# Antibody Fv variants against acyl-CoA binding protein 3

The target is acyl-CoA binding protein 3, isoform A, from Cyclorrhapha.

Target sequence: MVSFEEATELANKFTKKPTDAEFLEFYGLFKQATVGDVNIEKPGALALKDKAKYEAWSSNKGLSKEAAKEAYVKVYEKYAPKYA

Starting Fv, numbered sequentially along each chain: VH: QVQLVQSGAEVKKPGASVKVSCKASGYTFTDYLIHWVRQAPGQGLEWMGRILPKDGDTKYAPRLQDRVTMTRDTSTSTVYMELSSLRSEDTAVYYCARSMKVLDNEFYWGQGTTVTVSS VL: DVVMTQSPLSLPVTLGQPASISCKSSQSLVDFDGDTILNWFQQRPGQSPRRLIYEGSNRDSGVPDRFSGSGSGTDFTLKISRVEAEDVGVYYCMQLLHYPGTFGQGTRLEIK

Modelled complex:
């Protein structure tokens, strides 16, 4: 099992572009792992990308940074065979 | 090949309403915002509002919100913009446009629909 | 409303020379992740608009590399390094970060 830091580096080197849903799985856990619970106001209704990012982050509210790191690594391992 | 194909030109009298259609193809219709933008002759672009086809959620420019209605029909992948109580100042080309999603960062415009309001 | 102010509004340019268009926003266009959310559109005579630049500095697919965008926060610039005849048209900056969406007034580029 790679570390959280290794998983983030390897995910950035994926050779194929993930789907929006797959990207948002990584993104939401990454923000929870590095920042903690969502700490911004909900983005405005015109910024669909920001809204999706916010929702993905906020869906992980309550996970400790450590649990979010573990979950991120599991998401990396789930998608690495398809994209690495 | 994303396409947005709009209904044909309209000529209306003041006080009437107009409903312009925008049929989308080549992508997952429900996932992307559709904006409406208009351009009066010789003038710049004015954002009118947008709809998310997934749930029909709308936001309208405050200046138009009491006269504009946007709807969609997911079975035909079509959005509609209706503008009521027409004035001569509403004479314009009306565009629909699909904005970006998350990683799909493409922006597409319909061909435009000319609406002429004259007595 | 976020006011988008373009200058100049009319830009006559000699063929082959550079052109520069300014856009200033009344509010920051930086999102919570630090990304600049500013678009540039080109509208050729008689045509629908076409996006040239997204997120301040990224060229859209099929846009020639003579077009570049720069700036951050509230001050943005679109540059054309060598104007060609096909570049005639009106250029708009636009934001969709803040409600309601807003465009600049447009800059009409002409060959003199």

All structures and binding effects here are computed, and only experiments could confirm them.

## Round 1: heavy-chain K101G

Computationally, heavy-chain K101G binds far better than the starting design and is carried forward. In CDR-H3, lysine forms a salt bridge with target D20, whereas glycine only grazes target L48 and K49. Heavy-chain L33 gains packing against target L46. Less bulk or a freer backbone may let the loop settle, outweighing the lost charge pair.

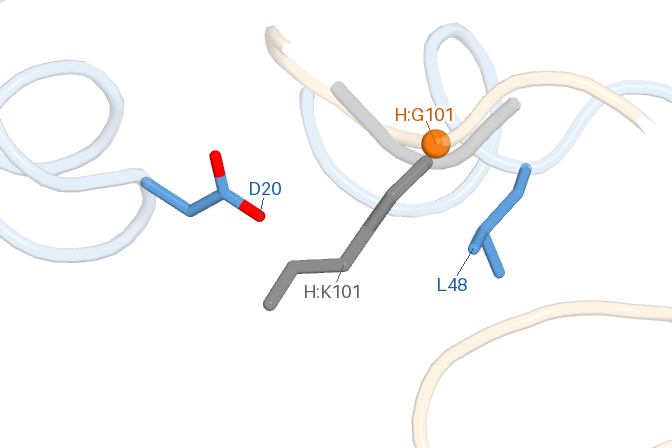
Heavy-chain K101G near target D20 and L48, with the old side chain gray, the new residue orange and target residues blue. Dashes in these pictures mark polar contacts in a single prediction; a bond that most other predictions lack is treated as absent in the text.

## Round 2: light-chain Y99E

Relative to the best design so far, light-chain Y99E is predicted to bind about the same and is not kept. Both residues pack against target L46 from CDR-L3. Glutamate gains a hydrogen bond to the target A45 backbone while heavy-chain R50 loses one, a trade that may cancel out.

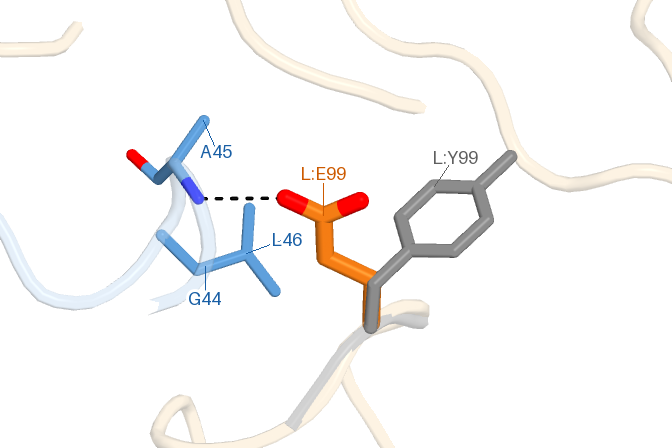
Light-chain Y99E beside target G44, A45 and L46.

## Round 3: light-chain D31K

With light-chain D31K, the modelled grip loosens sharply, and the mutation is dropped. The CDR-L1 aspartate lies against target D50 and pairs with target K53. Lysine might complement the former but repel the latter; the variant cannot be placed reliably enough to tell.

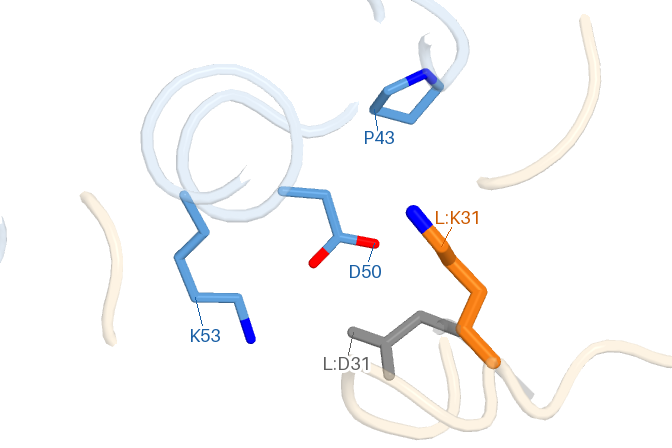
Light-chain D31K overlaid on the earlier pose, with target P43, D50 and K53.

## Round 4: heavy-chain L33G and L103I, light-chain D33G

The binder bearing heavy-chain L33G and L103I with light-chain D33G is predicted to stick far worse and is discarded. Its pose is uncertain. The glycines remove heavy-chain packing against target L46 and light-chain bonds to target Y27, K31 and K53, while isoleucine reshapes a contact with target F23. Any of these could contribute.

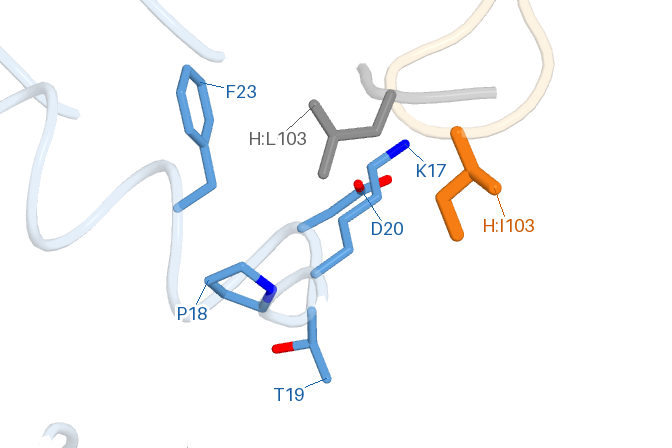
Heavy-chain L103I with target K17, P18, D20 and F23.

## Round 5: light-chain D31N

Carrying light-chain D31N, the binder is expected to attach about as firmly, so aspartate stays. Neutral asparagine gives up the salt bridge to target K53 but replaces a like-charge encounter with target D50 by a hydrogen bond. Negative charge therefore seems dispensable here.

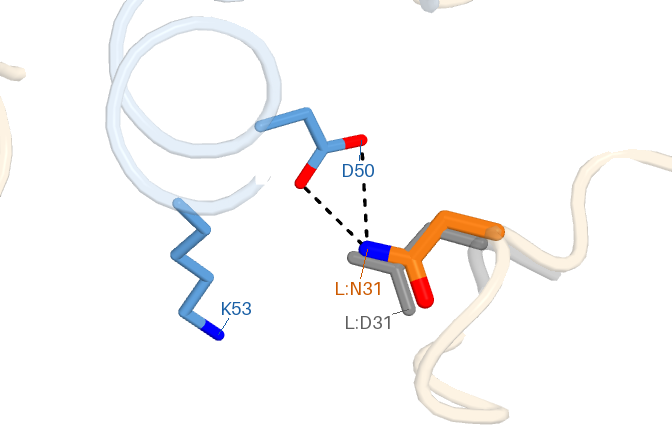
Light-chain D31N beside target D50 and K53.

## Round 6: light-chain F32D

Light-chain F32D is expected to weaken the complex greatly and is rejected. The CDR-L1 ring nestles among target I40, P43, D50, K53, Y54 and W57. No dependable pose emerges with aspartate, which would presumably leave this space underfilled and bury a charge.

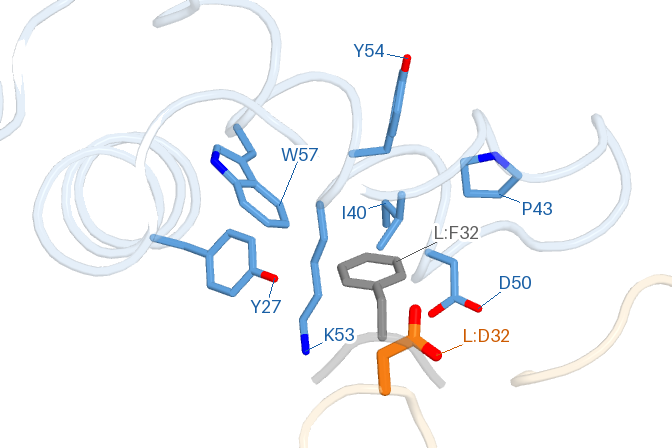
Light-chain F32D among target I40, P43, D50, K53, Y54 and W57.

## Round 7: heavy-chain K59M, light-chain L97R and G101Y

In the calculation, heavy-chain K59M with light-chain L97R and G101Y compares very unfavorably with the best design so far, which stands. The original lysine rests against target A45, while the two CDR-L3 residues brush target D50 and L46. Larger residues may crowd that loop, but without a reliable pose the cause remains open.

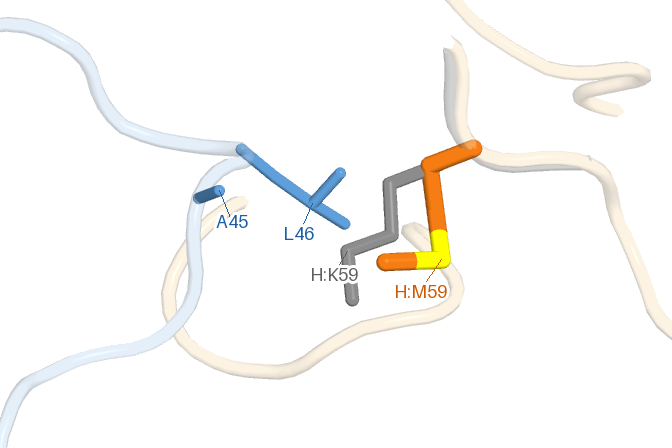
Heavy-chain K59M overlaid on the earlier pose, with target A45 and L46.

## Round 8: heavy-chain L103N, light-chain E55D

Heavy-chain L103N with light-chain E55D is predicted to bind worse and is set aside. Asparagine keeps contact with target F23 and hydrogen-bonds to the P18 backbone, but loses leucine's packing against target K17 and P18. The shorter light-chain acid loses a glancing contact with target K49. Light-chain D35 also loses its salt bridge to target K53, so the cost may be shared.

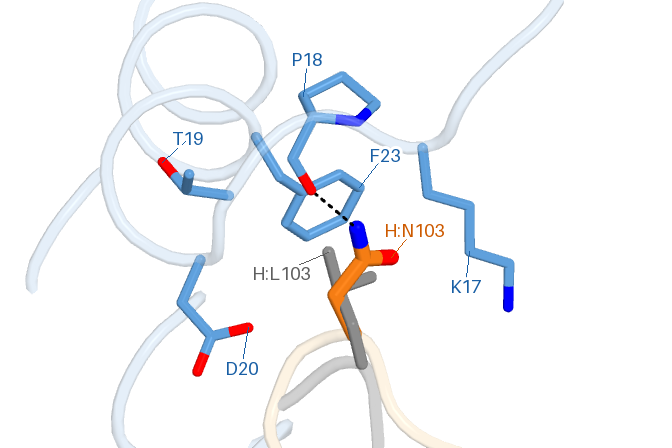
Heavy-chain L103N with target K17, P18, D20 and F23.

## Round 9: heavy-chain L33V, G101P and N105H

With heavy-chain L33V, G101P and N105H, the computed grip slackens greatly, and none is kept. Valine in CDR-H1 meets target L48 instead of L46, which also loses contact with light-chain L96. Proline skims target D20 and may constrain CDR-H3. Histidine's new hydrogen bond to target K17 evidently cannot compensate.

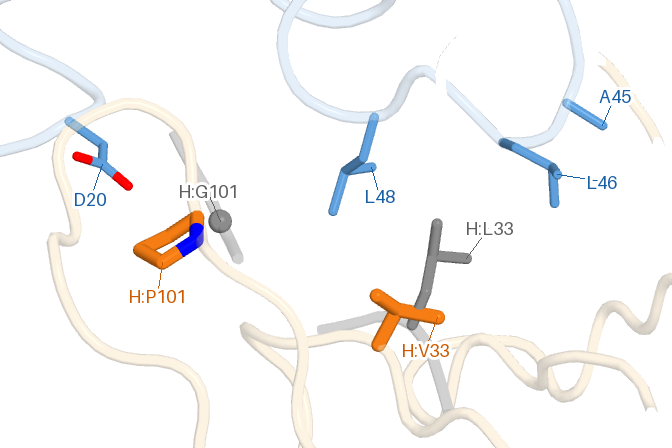
Heavy-chain L33V and G101P with target D20, A45, L46 and L48.

## Round 10: heavy-chain V102Y

The binder bearing heavy-chain V102Y is predicted to hold far less well, so valine stays. This CDR-H3 residue fits among target D20, F23, L24 and K49. Tyrosine yields no trustworthy pose, plausibly because its ring is too large for the space.

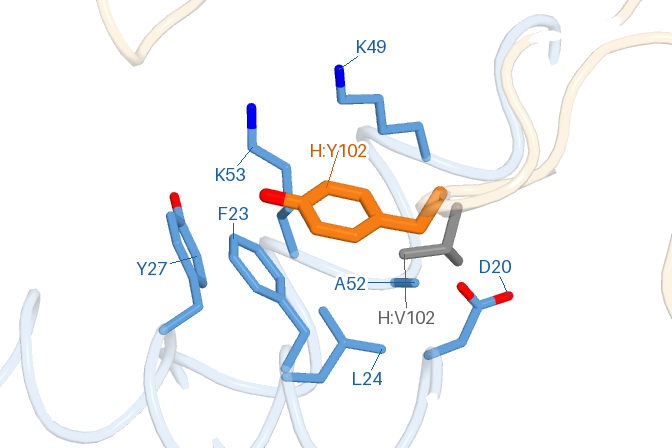
Heavy-chain V102Y among target D20, F23, L24 and K49.

## Round 11: light-chain F32Y

Carrying light-chain F32Y, the binder is expected to attach less firmly, and phenylalanine remains. Tyrosine still packs against target I40, K53 and W57 and adds a hydrogen bond to the D50 backbone, but packing against target P43, D50 and Y54 is lost. Accommodating the hydroxyl may displace the ring.

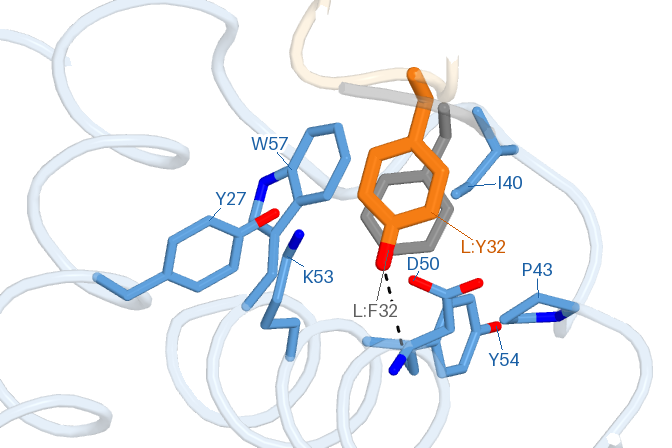
Light-chain F32Y among target I40, P43, D50, K53, Y54 and W57.

## Round 12: heavy-chain V102W, light-chain L97H

Heavy-chain V102W with light-chain L97H is expected to weaken the complex severely, and both are dropped. The leucine only skirts target D50, whereas the valine sits against target F23 and L24. Crowding by tryptophan would agree with round 10, though the pose is unresolved and histidine may contribute.

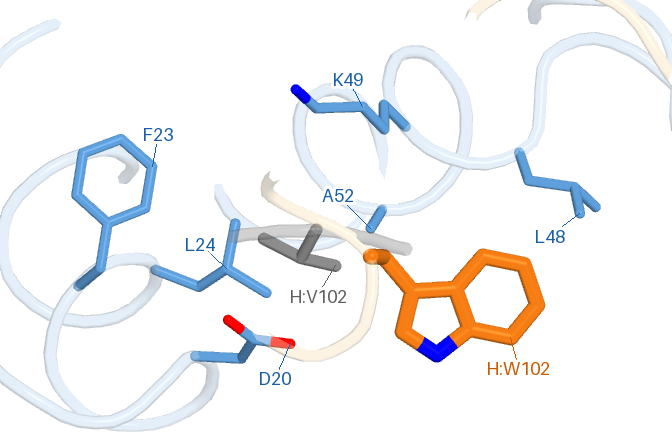
Heavy-chain V102W among target D20, F23, L24 and K49.

## Round 13: heavy-chain K59F, V102A and L103K

Computationally, heavy-chain K59F, V102A and L103K together fare far worse than the best design so far and are discarded. No convincing pose is found. Alanine shrinks one hydrophobic contact with target F23, lysine puts charge into another, and phenylalanine alters the framework beside target A45. Their effects cannot be separated.

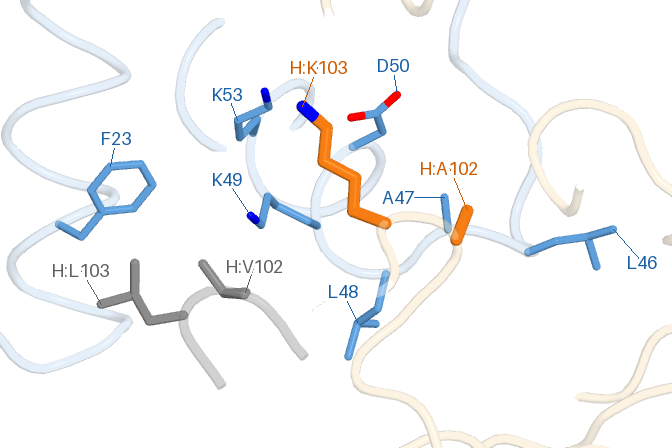
Heavy-chain L103K and V102A overlaid on the earlier pose, with target F23, L48 and K49.

## Round 14: heavy-chain R50F and E106G

Relative to the best design so far, heavy-chain R50F with E106G is predicted to bind better, and both are carried forward. In CDR-H2, arginine's hydrogen bond to the target A45 backbone gives way to ring packing against target A45 and L46, which plausibly suits this nonpolar loop. Heavy-chain position 106 makes no lasting target contact before or after, but could act indirectly.

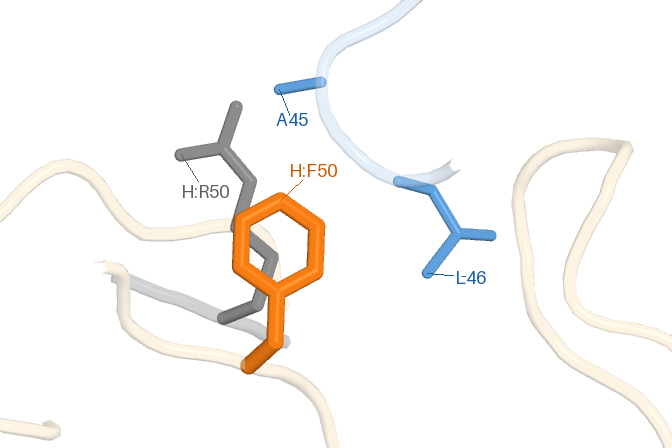
Heavy-chain R50F beside target A45 and L46.

## Round 15: heavy-chain G101L, light-chain D33E and D35E

With heavy-chain G101L and light-chain D33E and D35E, the modelled grip becomes far looser, and the set is rejected. The pose shifts: the leucine backbone bonds to target D20, and heavy-chain L33 leaves target L46 and L48. Light-chain E33 preserves the salt bridges to target K31 and K53, but light-chain E35 loses its own to K53. Conserving charge need not conserve geometry.

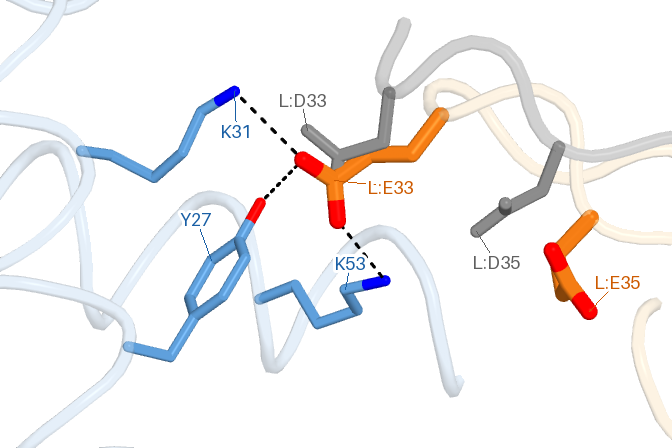
Light-chain D33E and D35E with target Y27, K31 and K53.

## Round 16: heavy-chain L103M, light-chain L96D and Y99E

The binder bearing heavy-chain L103M with light-chain L96D and Y99E is predicted to stick better, and all three are adopted. At this stage the heavy-chain leucine packs only against target P18 and F23; flexible methionine adds packing and backbone hydrogen bonds with target K17 and D20. Light-chain D96 retains contact with target L46, and light-chain E99 hydrogen-bonds to the backbone of target A45 and L46. Y99E alone made little difference earlier, so the gain may reflect its companions or its changed surroundings.

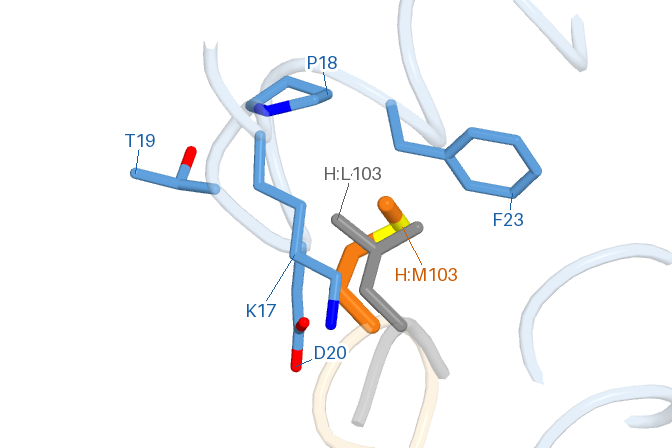
Heavy-chain L103M with target K17, P18, D20 and F23.

## Round 17: light-chain D35T

Carrying light-chain D35T, the binder is expected to attach far less firmly, so aspartate is retained. Neutral threonine loses the CDR-L1 salt bridge to target K53 and finds no stable replacement, suggesting that this charge pair matters considerably.

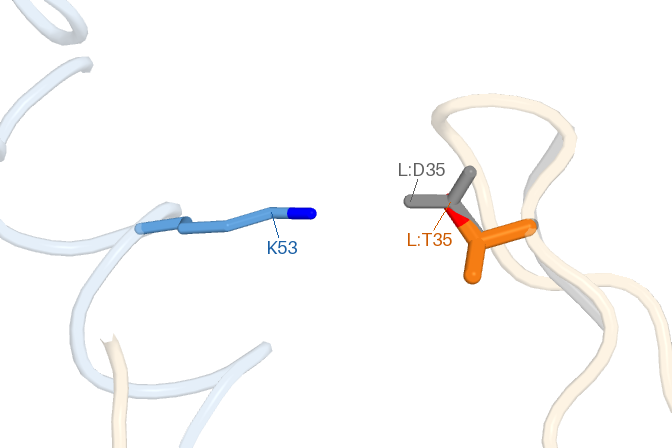
Light-chain D35T beside target K53.

## Round 18: light-chain D31K and D96Y

Light-chain D31K with D96Y is expected to weaken the complex greatly, and neither is kept. The aspartates lie against target D50 and L46 respectively; their replacements cannot be placed with confidence. D31K alone was already very unfavorable, leaving tyrosine's effect unknown.

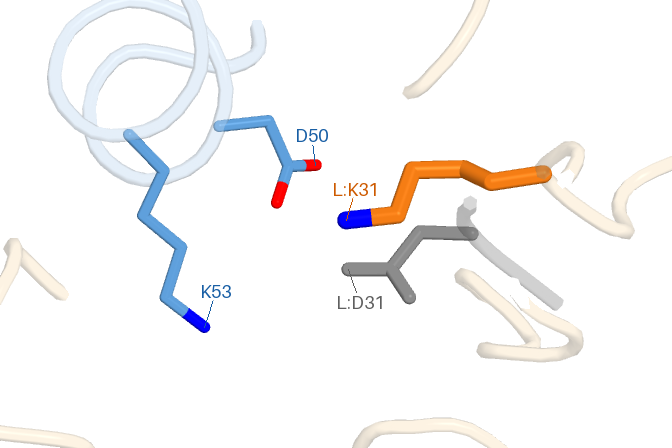
Light-chain D31K beside target D50 and K53.

## What this target wants from a binder

The best design overall comes from round 16 and carries heavy-chain R50F, K101G, L103M and E106G with light-chain L96D and Y99E. Its interface is confidently modelled, and it is predicted to bind far better than the start.

Final Fv: VH: QVQLVQSGAEVKKPGASVKVSCKASGYTFTDYLIHWVRQAPGQGLEWMGFILPKDGDTKYAPRLQDRVTMTRDTSTSTVYMELSSLRSEDTAVYYCARSMGVMDNGFYWGQGTTVTVSS VL: DVVMTQSPLSLPVTLGQPASISCKSSQSLVDFDGDTILNWFQQRPGQSPRRLIYEGSNRDSGVPDRFSGSGSGTDFTLKISRVEAEDVGVYYCMQDLHEPGTFGQGTRLEIK

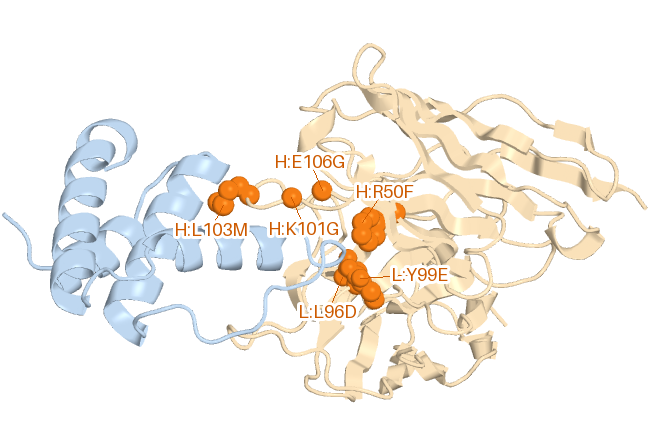
The final complex, with the target pale blue, the binder pale orange and side chains that differ from the start as orange spheres.

On the heavy chain, the predictions favor glycine at 101, compact valine at 102 and a flexible hydrophobic residue at 103, the latter two meeting target F23. Around target A45 and L46, they favor nonpolar packing from heavy-chain L33 and F50 alongside hydrogen bonds from light-chain E99, although that support comes from combined mutations.

In light-chain CDR-L1, they favor phenylalanine at 32 and aspartate at 35 facing target K53. The best design also keeps light-chain D33, which bonds to target Y27, K31 and K53.

The predictions argue against large rings at heavy-chain 102 and, on the light chain, against lysine at 31, a hydroxyl or negative charge at 32, and loss of the salt bridge at 35.